Side-chain replacements in an antibody Fv against Naegleria profilin

The site on Naegleria profilin, an actin-binding protein, poses a mixed chemical problem. Tryptophans, a proline and a tyrosine offer rings to cover, while the polar groups among them need hydrogen-bond partners if they lose their water. All structures and outcomes here are computed by a model, so the effects are plausible but unmeasured.

Target sequence: MATLPWTQWVQGALLAPSAASGVEAVLLIGKDGAMWGLAGNWNVSPTEAQSLAALLKGWTEQSAPISPTFAGSKFMGIRCDGTEFVCNGPNKTAAVGVVCPKTVVVAMGKLEQARTISAAIGKAVSAVNEYL

Starting Fv: VH: EVQLVESGGGLVKPGGSLRLSCAASGYTFTSYVIHWVRQAPGKGLEWIGYIFPALGFTHYNEKFKTRFTISVDKAKNSAYLQMNSLRAEDTAVYYCTRSESSSPYFDYWGQGTLVTVSS VL: DIQMTQSPSSLSASVGDRVTITCRASEDISKYLAWYQQKPGKVPKLLIYDASTLHTGVPSRFSGTGSGTDYTLTISSLQPEDVATYFCQQTLIPPYTFGQGTKLEIK

The two are predicted to dock like this:
């Protein structure tokens, strides 16, 4: 898991350049719940990844906000628009997720930085869009 | 039909070098990881390393990383294993094999190419 | 490195027998395990991945189970074409290590 090529990608594309964006941790999963990559000292379990995939099954802009659990902490959904979701976590954290054709990218950081986290995900995803 | 074909094996003296090739066809080359795995005569399987052609990332079994290098030519849909400082214990059949980028189980294998390291 | 130990190293069985091969990992691999079949003179072929998922085209007499450190490949009714060496492989963390193999023969 830890040394898969997508872990190298999330580390290099999202976590390493995080000073301006505020990305503190990144999870990349397949829509089937498989963990493709994980970076940033974030203990997301395979069970939590599978639960996120289940919450997003059939998900559209008409769906209710989701409330996933990451690393044992519940994140409470704020909004979704069919391609992105935002959740509040403990201690003023946020998880921002972007749904791609085969995958979901989730980045965690401070709630006050959720918009810059979202922009960082968009930039990173656009560079490898055909693979996600 | 997915196909992987190794070439470049042969007899080489200890201390020598050899480059193996793996020609891929029948699938989108950049979307899958290429691994090299070897099997000494009458022995089990040993993973050498991988390359992900889409992003150029590699990872090596520490046993080999000072002597072996994996590369790709995306225009030729080919991967390569450069082997240096060869020893008798490197005698094996060398396979290239494919996995999804998310999971390192090997769904297609080449037919292998034999490398013999002997005086 | 995660060590993979297979049992038995070899076995003989009759056509129609239920055959069980085991694989033990030196640490918890969370079902990140694949099984391969290598017939004499042939290349390895994927049978099972993620401990229990049957690869496309593999006969239904093959099955896998297990969790943690202990995993099992079962052939429910042995056929003559199942003569091969079987390998497990952990797929959790590099180096992606294989078991030493189990050679299966027909009596």
């Amino acid at each position: 898991m830890a040394t898969l090529p997508w872990t190298q990608w999330v580390q290099g594309a999202l976590l390493a350049p995080s000073a301006a964006s505020g990305v503190e941790a990144v999870l990349l999963i397949g829509k089937d719940g498989a963990m493709w990559g994980l970076a940033g000292n974030w203990n997301v379990s395979p069970t939590e990844a599978q639960s996120l995939a289940a919450l997003l099954k059939g998900w559209t802009e008409q769906s209710a906000p989701i409330s996933p659990t990451f690393a044992g902490s519940k994140f409470m959904g704020i909004r979704c628009d069919g391609t992105e979701f935002v959740c509040n976590g403990p201690n003023k954290t946020a998880a921002v997720g972007v749904v791609c054709p085969k995958t979901v990218v989730v980045a965690m950081g401070k709630l006050e930085q959720a918009r810059t986290i979202s922009a960082a995900i968009g930039k990173a995803v656009s560079a490898v869009n055909e693979y996600l | 039909e997915v196909q992987l074909v190794e070439s470049g094996g042969g007899l080489v003296k200890p201390g020598g070098s050899l480059r193996l090739s793996c020609a891929a066809s029948g699938y989108t080359f950049t979307s899958y990881v290429i691994h090299w795995v070897r099997q000494a005569p009458g022995k089990g399987l040993e993973w050498i390393g991988y390359i992900f052609p889409a992003l150029g990332f590699t990872h090596y079994n520490e046993k080999f990383k000072t002597r072996f290098t994996i590369s790709v030519d995306k225009a030729k849909n080919s991967a390569y294993l450069q082997m240096n400082s060869l020893r008798a214990e490197d005698t094996a059949v060398y396979y290239c094999t494919r996995s999804e980028s998310s999971s390192p189980y090997f769904d297609y294998w080449g037919q292998g190419t034999l490398v013999t390291v002997s005086s | 490195d995660i060590q993979m130990t297979q049992s038995p190293s070899s076995l003989s069985a009759s056509v129609g027998d239920r055959v069980t091969i085991t694989c033990r990992a030196s640490e918890d691999i969370s079902k990140y395990l694949a099984w391969y079949q290598q017939k004499p003179g042939k290349v390895p072929k994927l049978l099972i991945y993620d401990a229990s998922t049957l690869h496309t085209g593999v006969p239904s007499r093959f099955s896998g189970t297990g969790s943690g450190t202990d995993y099992t490949l079962t052939i429910s009714s042995l056929q003559p074409e199942d003569v091969a060496t079987y390998f497990c492989q952990q797929t959790l963390i590099p180096p992606y290590t294989f078991g030493q193999g189990t050679k299966l023969e027909i009596k």

Binder residues are marked HC (heavy chain) or LC (light chain) and numbered sequentially along each chain; unmarked residues belong to profilin. At the start, CDR-H2 lies against the helix bearing P5, W6, Q8 and W9 and reaches Y131 on another helix. CDR-H3 meets W6 and the strand residue W36, while CDR-L3 meets the N-terminal M1 and T3. Each candidate is built on the best design so far, the incumbent, and compared with it.

Candidate 1. Binding after HC S102D and LC L92F is predicted to be weaker. In the incumbent, HC S102 in CDR-H3 rests against W36, and LC L92 in CDR-L3 forms a main-chain hydrogen bond with M1. The candidate has no reliable pose from which to read new contacts. A carboxylate beside an indole may be costly to desolvate, but either replacement could be responsible. The starting design stays.

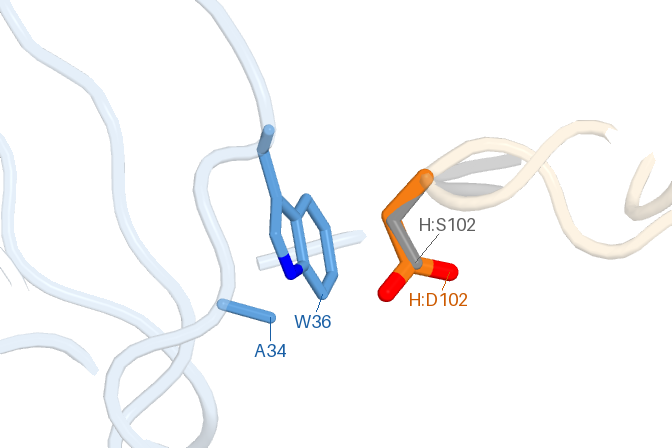
HC S102D near A34 and W36, with the old side chain in gray, the new one in orange and target residues in blue. Each close-up shows one of several predicted models, with close polar atoms joined by dashes; the text follows the consensus of the predictions, so the two can differ.

Candidate 2. Note re HC V33L and HC F57I: predicted affinity stays about where it is. In CDR-H1, the longer leucine turns a glancing contact with P5 into real packing. In CDR-H2, isoleucine keeps the phenylalanine's contact with Q8 but trades W9 for P5. Better coverage of the proline may offset the lost aromatic contact. Neither replacement is kept.

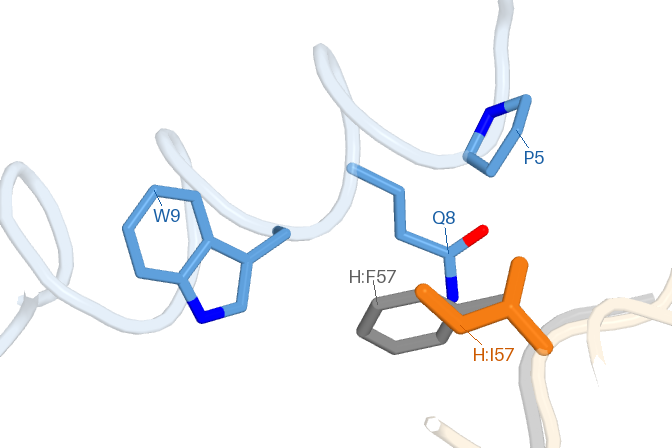
HC F57I with P5, Q8 and W9.

Candidate 3. Against profilin, the form with HC Y50W and HC F52W is modelled to outperform the incumbent. Both sit in CDR-H2. HC W50 gives up the tyrosine's hydrogen bond to Q8 but covers L4 as well as P5. HC W52 retains P5 and W6 and extends to Y131. HC V33 now packs against P5, while HC L55 draws back from W6 and W9. The broader rings plausibly bury more nonpolar surface, though their shares cannot be separated. Both carry forward.

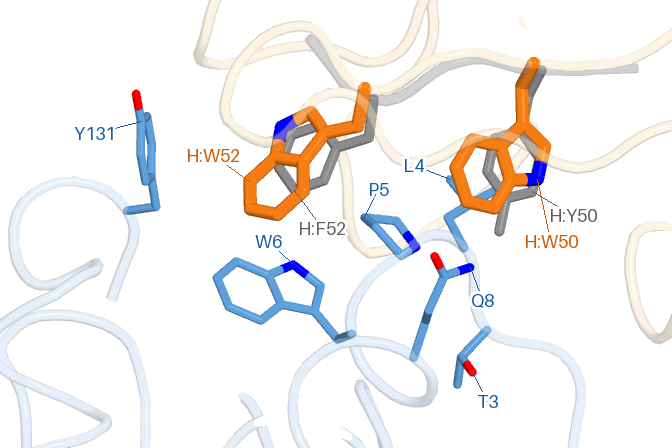
HC Y50W and HC F52W among T3, L4, P5, W6, Q8 and Y131.

Candidate 4. The variant with HC S101T and LC L92K should bind more tightly than the incumbent, by the model's estimate. In CDR-H3, threonine preserves the serine's hydrogen bond and packing with W6, and adds contact with P5. Its extra methyl probably fills space without sacrificing the hydroxyl. LC L92 by now only brushes M1, A2 and T3, and the lysine brushes A2 alone, while LC Y32 settles against M1. Both replacements are kept.

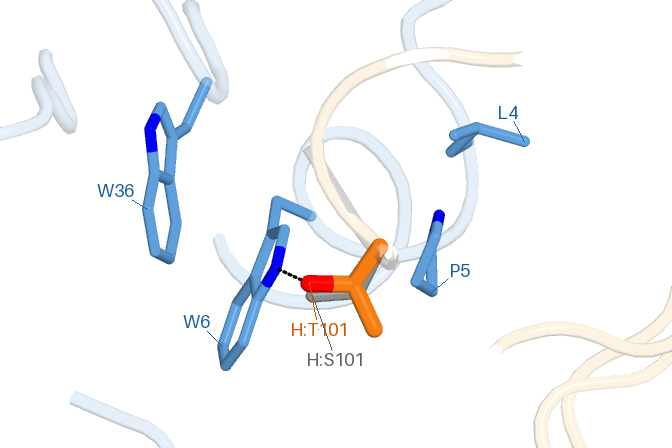
HC S101T with L4, P5, W6 and W36.

Candidate 5. The HC S31H and HC W50Y replacements are predicted to leave affinity roughly intact. In CDR-H1, where serine only grazes Y131, histidine packs against it and hydrogen-bonds to E130, but neighbouring HC T30 loses its bond to Y131. HC Y50 keeps the tryptophan's L4 contact, gives up P5, and hydrogen-bonds to Q8 and the L4 backbone. The new bonds may merely repay what is lost. The incumbent is unchanged.

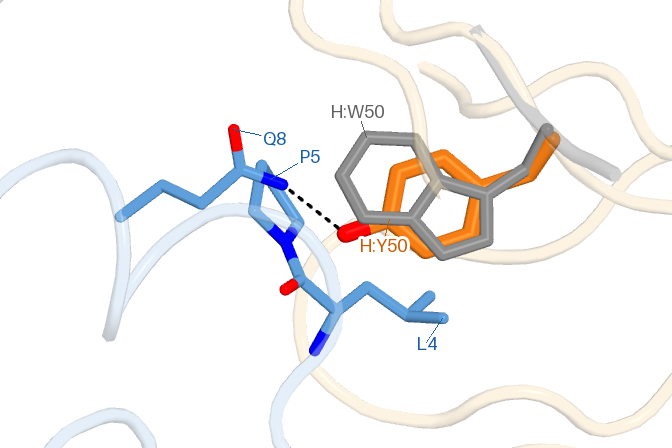
HC W50Y with L4, P5 and Q8.

Candidate 6. With HC T30I and HC T101D, the computed binding is weaker. Isoleucine cannot reproduce the hydrogen bond from HC T30 to Y131 and holds no lasting contact. Aspartate loses the threonine's packing on P5 and W6 and its bond to W6, merely skimming T3 and Q8 in an altered pose. A charge probably sits poorly against those rings, although two anchors are removed at once. Both threonines stay.

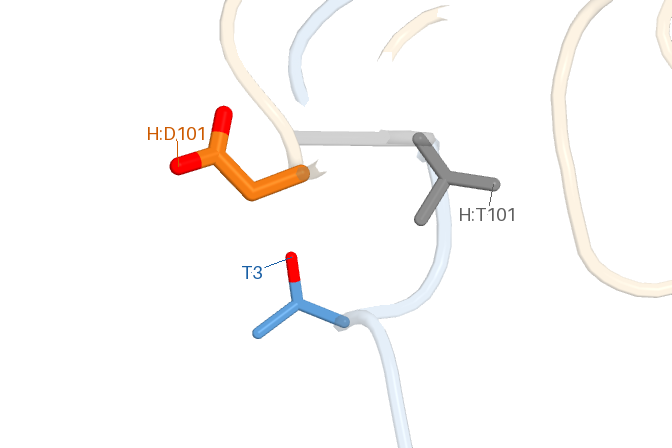
HC T101D near T3, with the old binder laid onto the new pose.

Candidate 7. Note re HC W50I and HC S99F: the model expects a large loss of affinity. Isoleucine removes the flat ring covering L4 and P5, while phenylalanine adds bulk in CDR-H3 where serine hardly reaches L4. No dependable pose emerges. A cavity, crowding or both could account for this, and the pair is dropped.

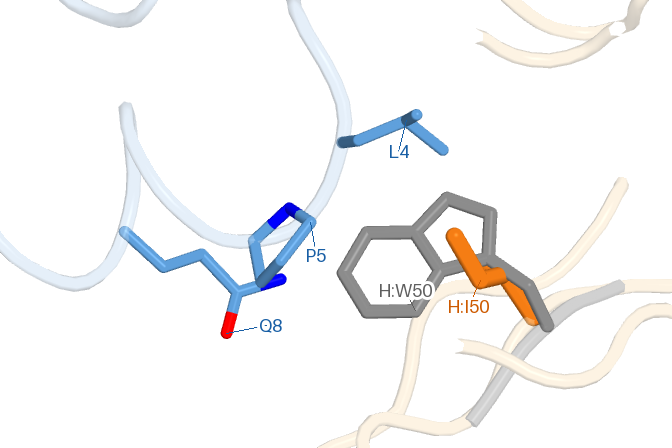
HC W50I with L4, P5 and Q8, the variant laid onto the earlier design's pose.

Candidate 8. The form carrying HC W52I and HC L55V performs worse than the incumbent in the prediction. HC W52 spans P5, W6 and Y131, whereas isoleucine holds only P5. HC L55 lightly touches W9 and V128; valine instead meets L4 and Y131 as the binder shifts its pose. These shorter, branched side chains seem unable to maintain the original fit of CDR-H2. Neither is retained.

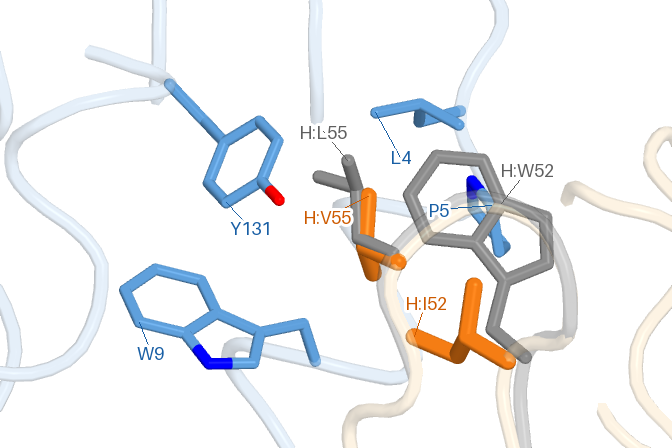
HC W52I and HC L55V with L4, P5, W9 and Y131, the old binder laid onto the new pose.

Candidate 9. The HC W52F and HC F57N variant is expected to bind more tightly than the incumbent. The restored HC F52 covers P5 and W6 but not Y131. HC N57 exchanges packing on P5, Q8 and W9 for hydrogen bonds to Q8 and the P5 backbone, which suit an amide able both to donate and to accept. HC L55 regains W6 and W9, and HC W50 adds Q8. The bonds from HC T30 to Y131 and HC T101 to W6 disappear, as does the packing of HC P104 on L4. The new polar pairing and repacking apparently outweigh these losses, and both replacements carry forward.

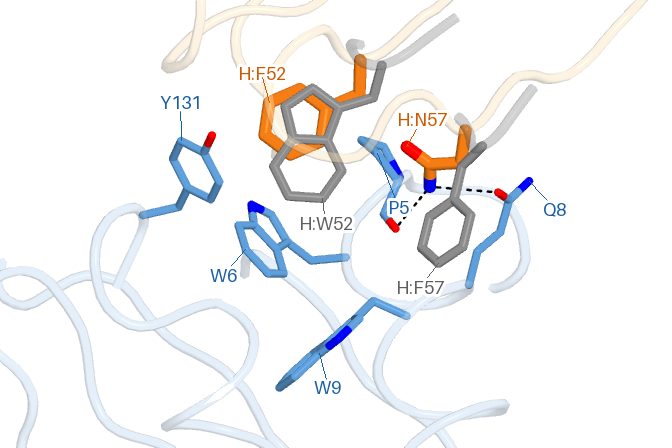
HC W52F and HC F57N with P5, W6, Q8, W9 and Y131.

Candidate 10. Together, HC F52G and LC Y96Q severely compromise predicted affinity. Glycine strips away the ring over P5 and W6 and may loosen CDR-H2. Glutamine replaces a CDR-L3 tyrosine that only grazes T3 and L4. The model finds no convincing pose. The missing phenyl ring is the more obvious suspect, but its effect is not isolated. The incumbent stands.

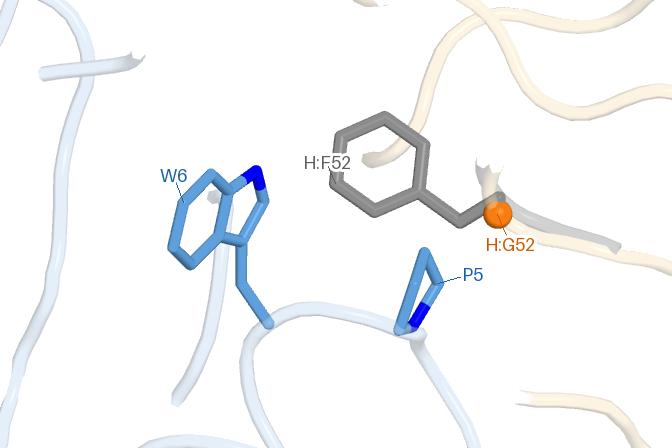
HC F52G with P5 and W6, the variant laid onto the earlier design's pose.

Candidate 11. Predicted binding after HC N57M is weaker. Methionine packs against Q8 and W9 but loses both of the asparagine's hydrogen bonds. The HC T58 backbone also loses its bond to Q8, and new contact between HC L55 and Y131 does not compensate. This single replacement suggests that polar pairing is worth more here than nonpolar coverage. HC N57 stays.

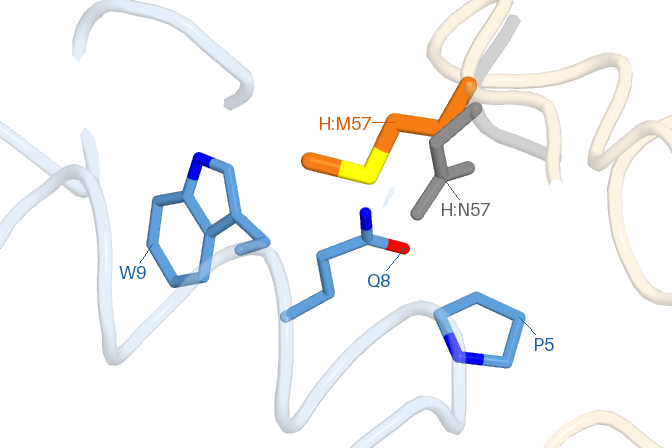
HC N57M with P5, Q8 and W9.

Candidate 12. Note re HC S31G and HC V33Q: computed affinity falls. Glycine loses the serine's faint touch on K102, and glutamine packs against P5 just as valine does. The contacts explain little. An unpaired amide beside the proline or a more flexible CDR-H1 might be the cost. Both are discarded.

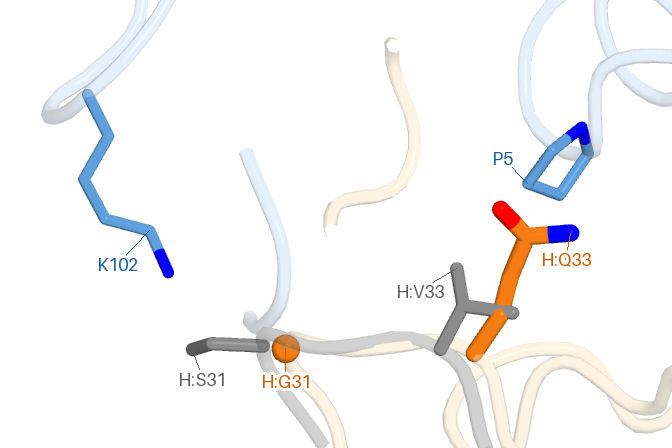
HC V33Q and HC S31G with P5 and K102.

Candidate 13. In the model, the HC S102D and LC Y96P form falls short of the incumbent. Aspartate gives up the serine's packing on W36 and only skirts L4, A34, M35 and W36. Proline loses the tyrosine's light contact with T3 and L4. HC N57 gains packing on Q8 as HC W50 loses it, and HC P104 meets L4. As in candidate 1, a carboxylate may be ill suited to this nonpolar patch, but again a second replacement clouds the inference. Neither is kept.

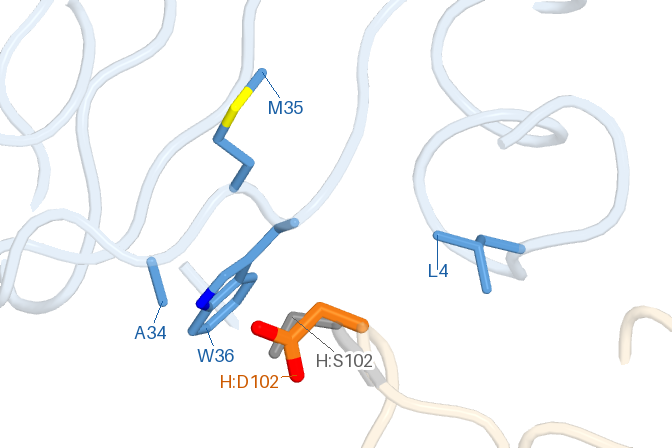
HC S102D with L4, A34, M35 and W36.

Candidate 14. The HC T101S variant should, as modelled, bind far less tightly than the incumbent. Threonine packs against P5 and W6; with serine, no reliable pose remains. Only a methyl is removed, so that group probably secures the fit or steadies CDR-H3. The starting design does dock with serine here, so the dependence seems to reflect the surrounding replacements. HC T101 stays.

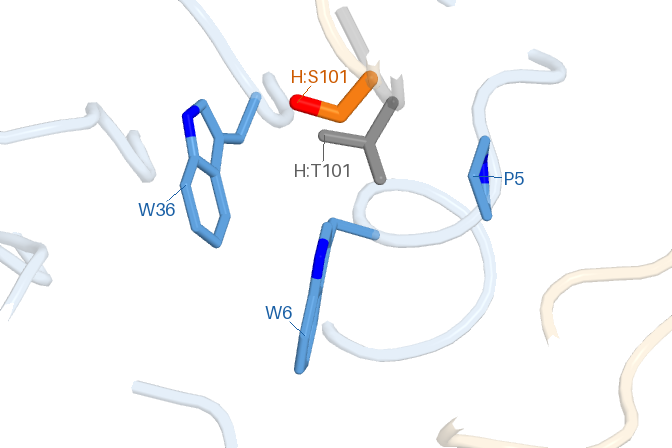
HC T101S with P5, W6 and W36, the variant laid onto the earlier design's pose.

Candidate 15. The HC P104S replacement boosts predicted affinity. This CDR-H3 proline has no persistent target contact, and serine only brushes L4, which hardly explains the gain. Releasing the proline's backbone constraint may let the loop settle better. The replacement is kept.

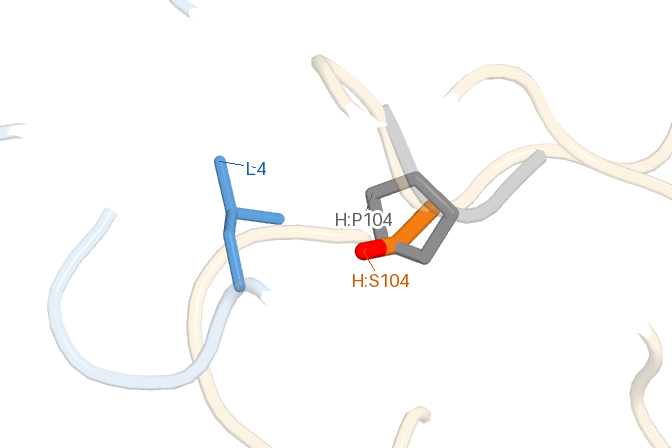
HC P104S beside L4.

Candidate 15 is the best design overall, predicted to bind far better than the start and with a confidently modelled interface. It carries HC Y50W, HC F57N, HC S101T, HC P104S and LC L92K.

Final Fv: VH: EVQLVESGGGLVKPGGSLRLSCAASGYTFTSYVIHWVRQAPGKGLEWIGWIFPALGNTHYNEKFKTRFTISVDKAKNSAYLQMNSLRAEDTAVYYCTRSETSSSYFDYWGQGTLVTVSS VL: DIQMTQSPSSLSASVGDRVTITCRASEDISKYLAWYQQKPGKVPKLLIYDASTLHTGVPSRFSGTGSGTDYTLTISSLQPEDVATYFCQQTKIPPYTFGQGTKLEIK

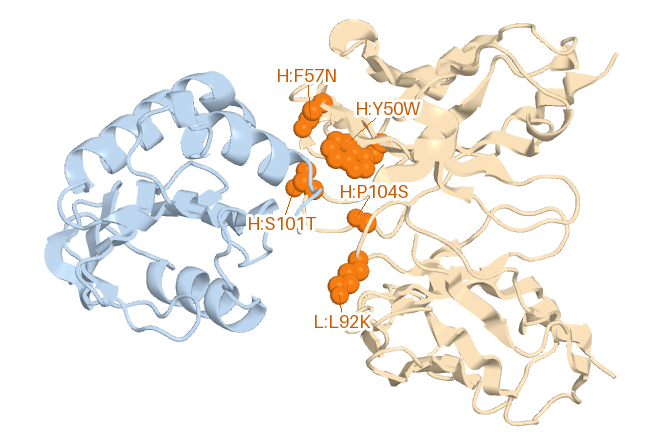
The final complex, with profilin in pale blue, the binder in pale orange and side chains that differ from the start as orange spheres.

The predictions favor a nonpolar enclosure around P5 and W6, with hydrogen bonds at Q8. That means aromatic rings at HC 50 and HC 52 (tryptophan and phenylalanine in the best design), compact aliphatic side chains at HC 33 and HC 55, and threonine at HC 101. Asparagine at HC 57 pairs with Q8 and the P5 backbone, supported by the HC T58 backbone. Small serines suit HC 102, against W36, and HC 104. At the edges, HC T30, HC A54 and framework HC K74 meet Y131, while HC H59, LC P94 and LC Y96 hold T3.

The clearest things to avoid are losing the methyl at HC 101 and swapping the HC 57 amide for methionine. On evidence from paired replacements only, the predictions also disfavor aspartate at HC 101 or HC 102, bulk at HC 99, glutamine at HC 33, and removal of the rings at HC 50, HC 52 or LC 96.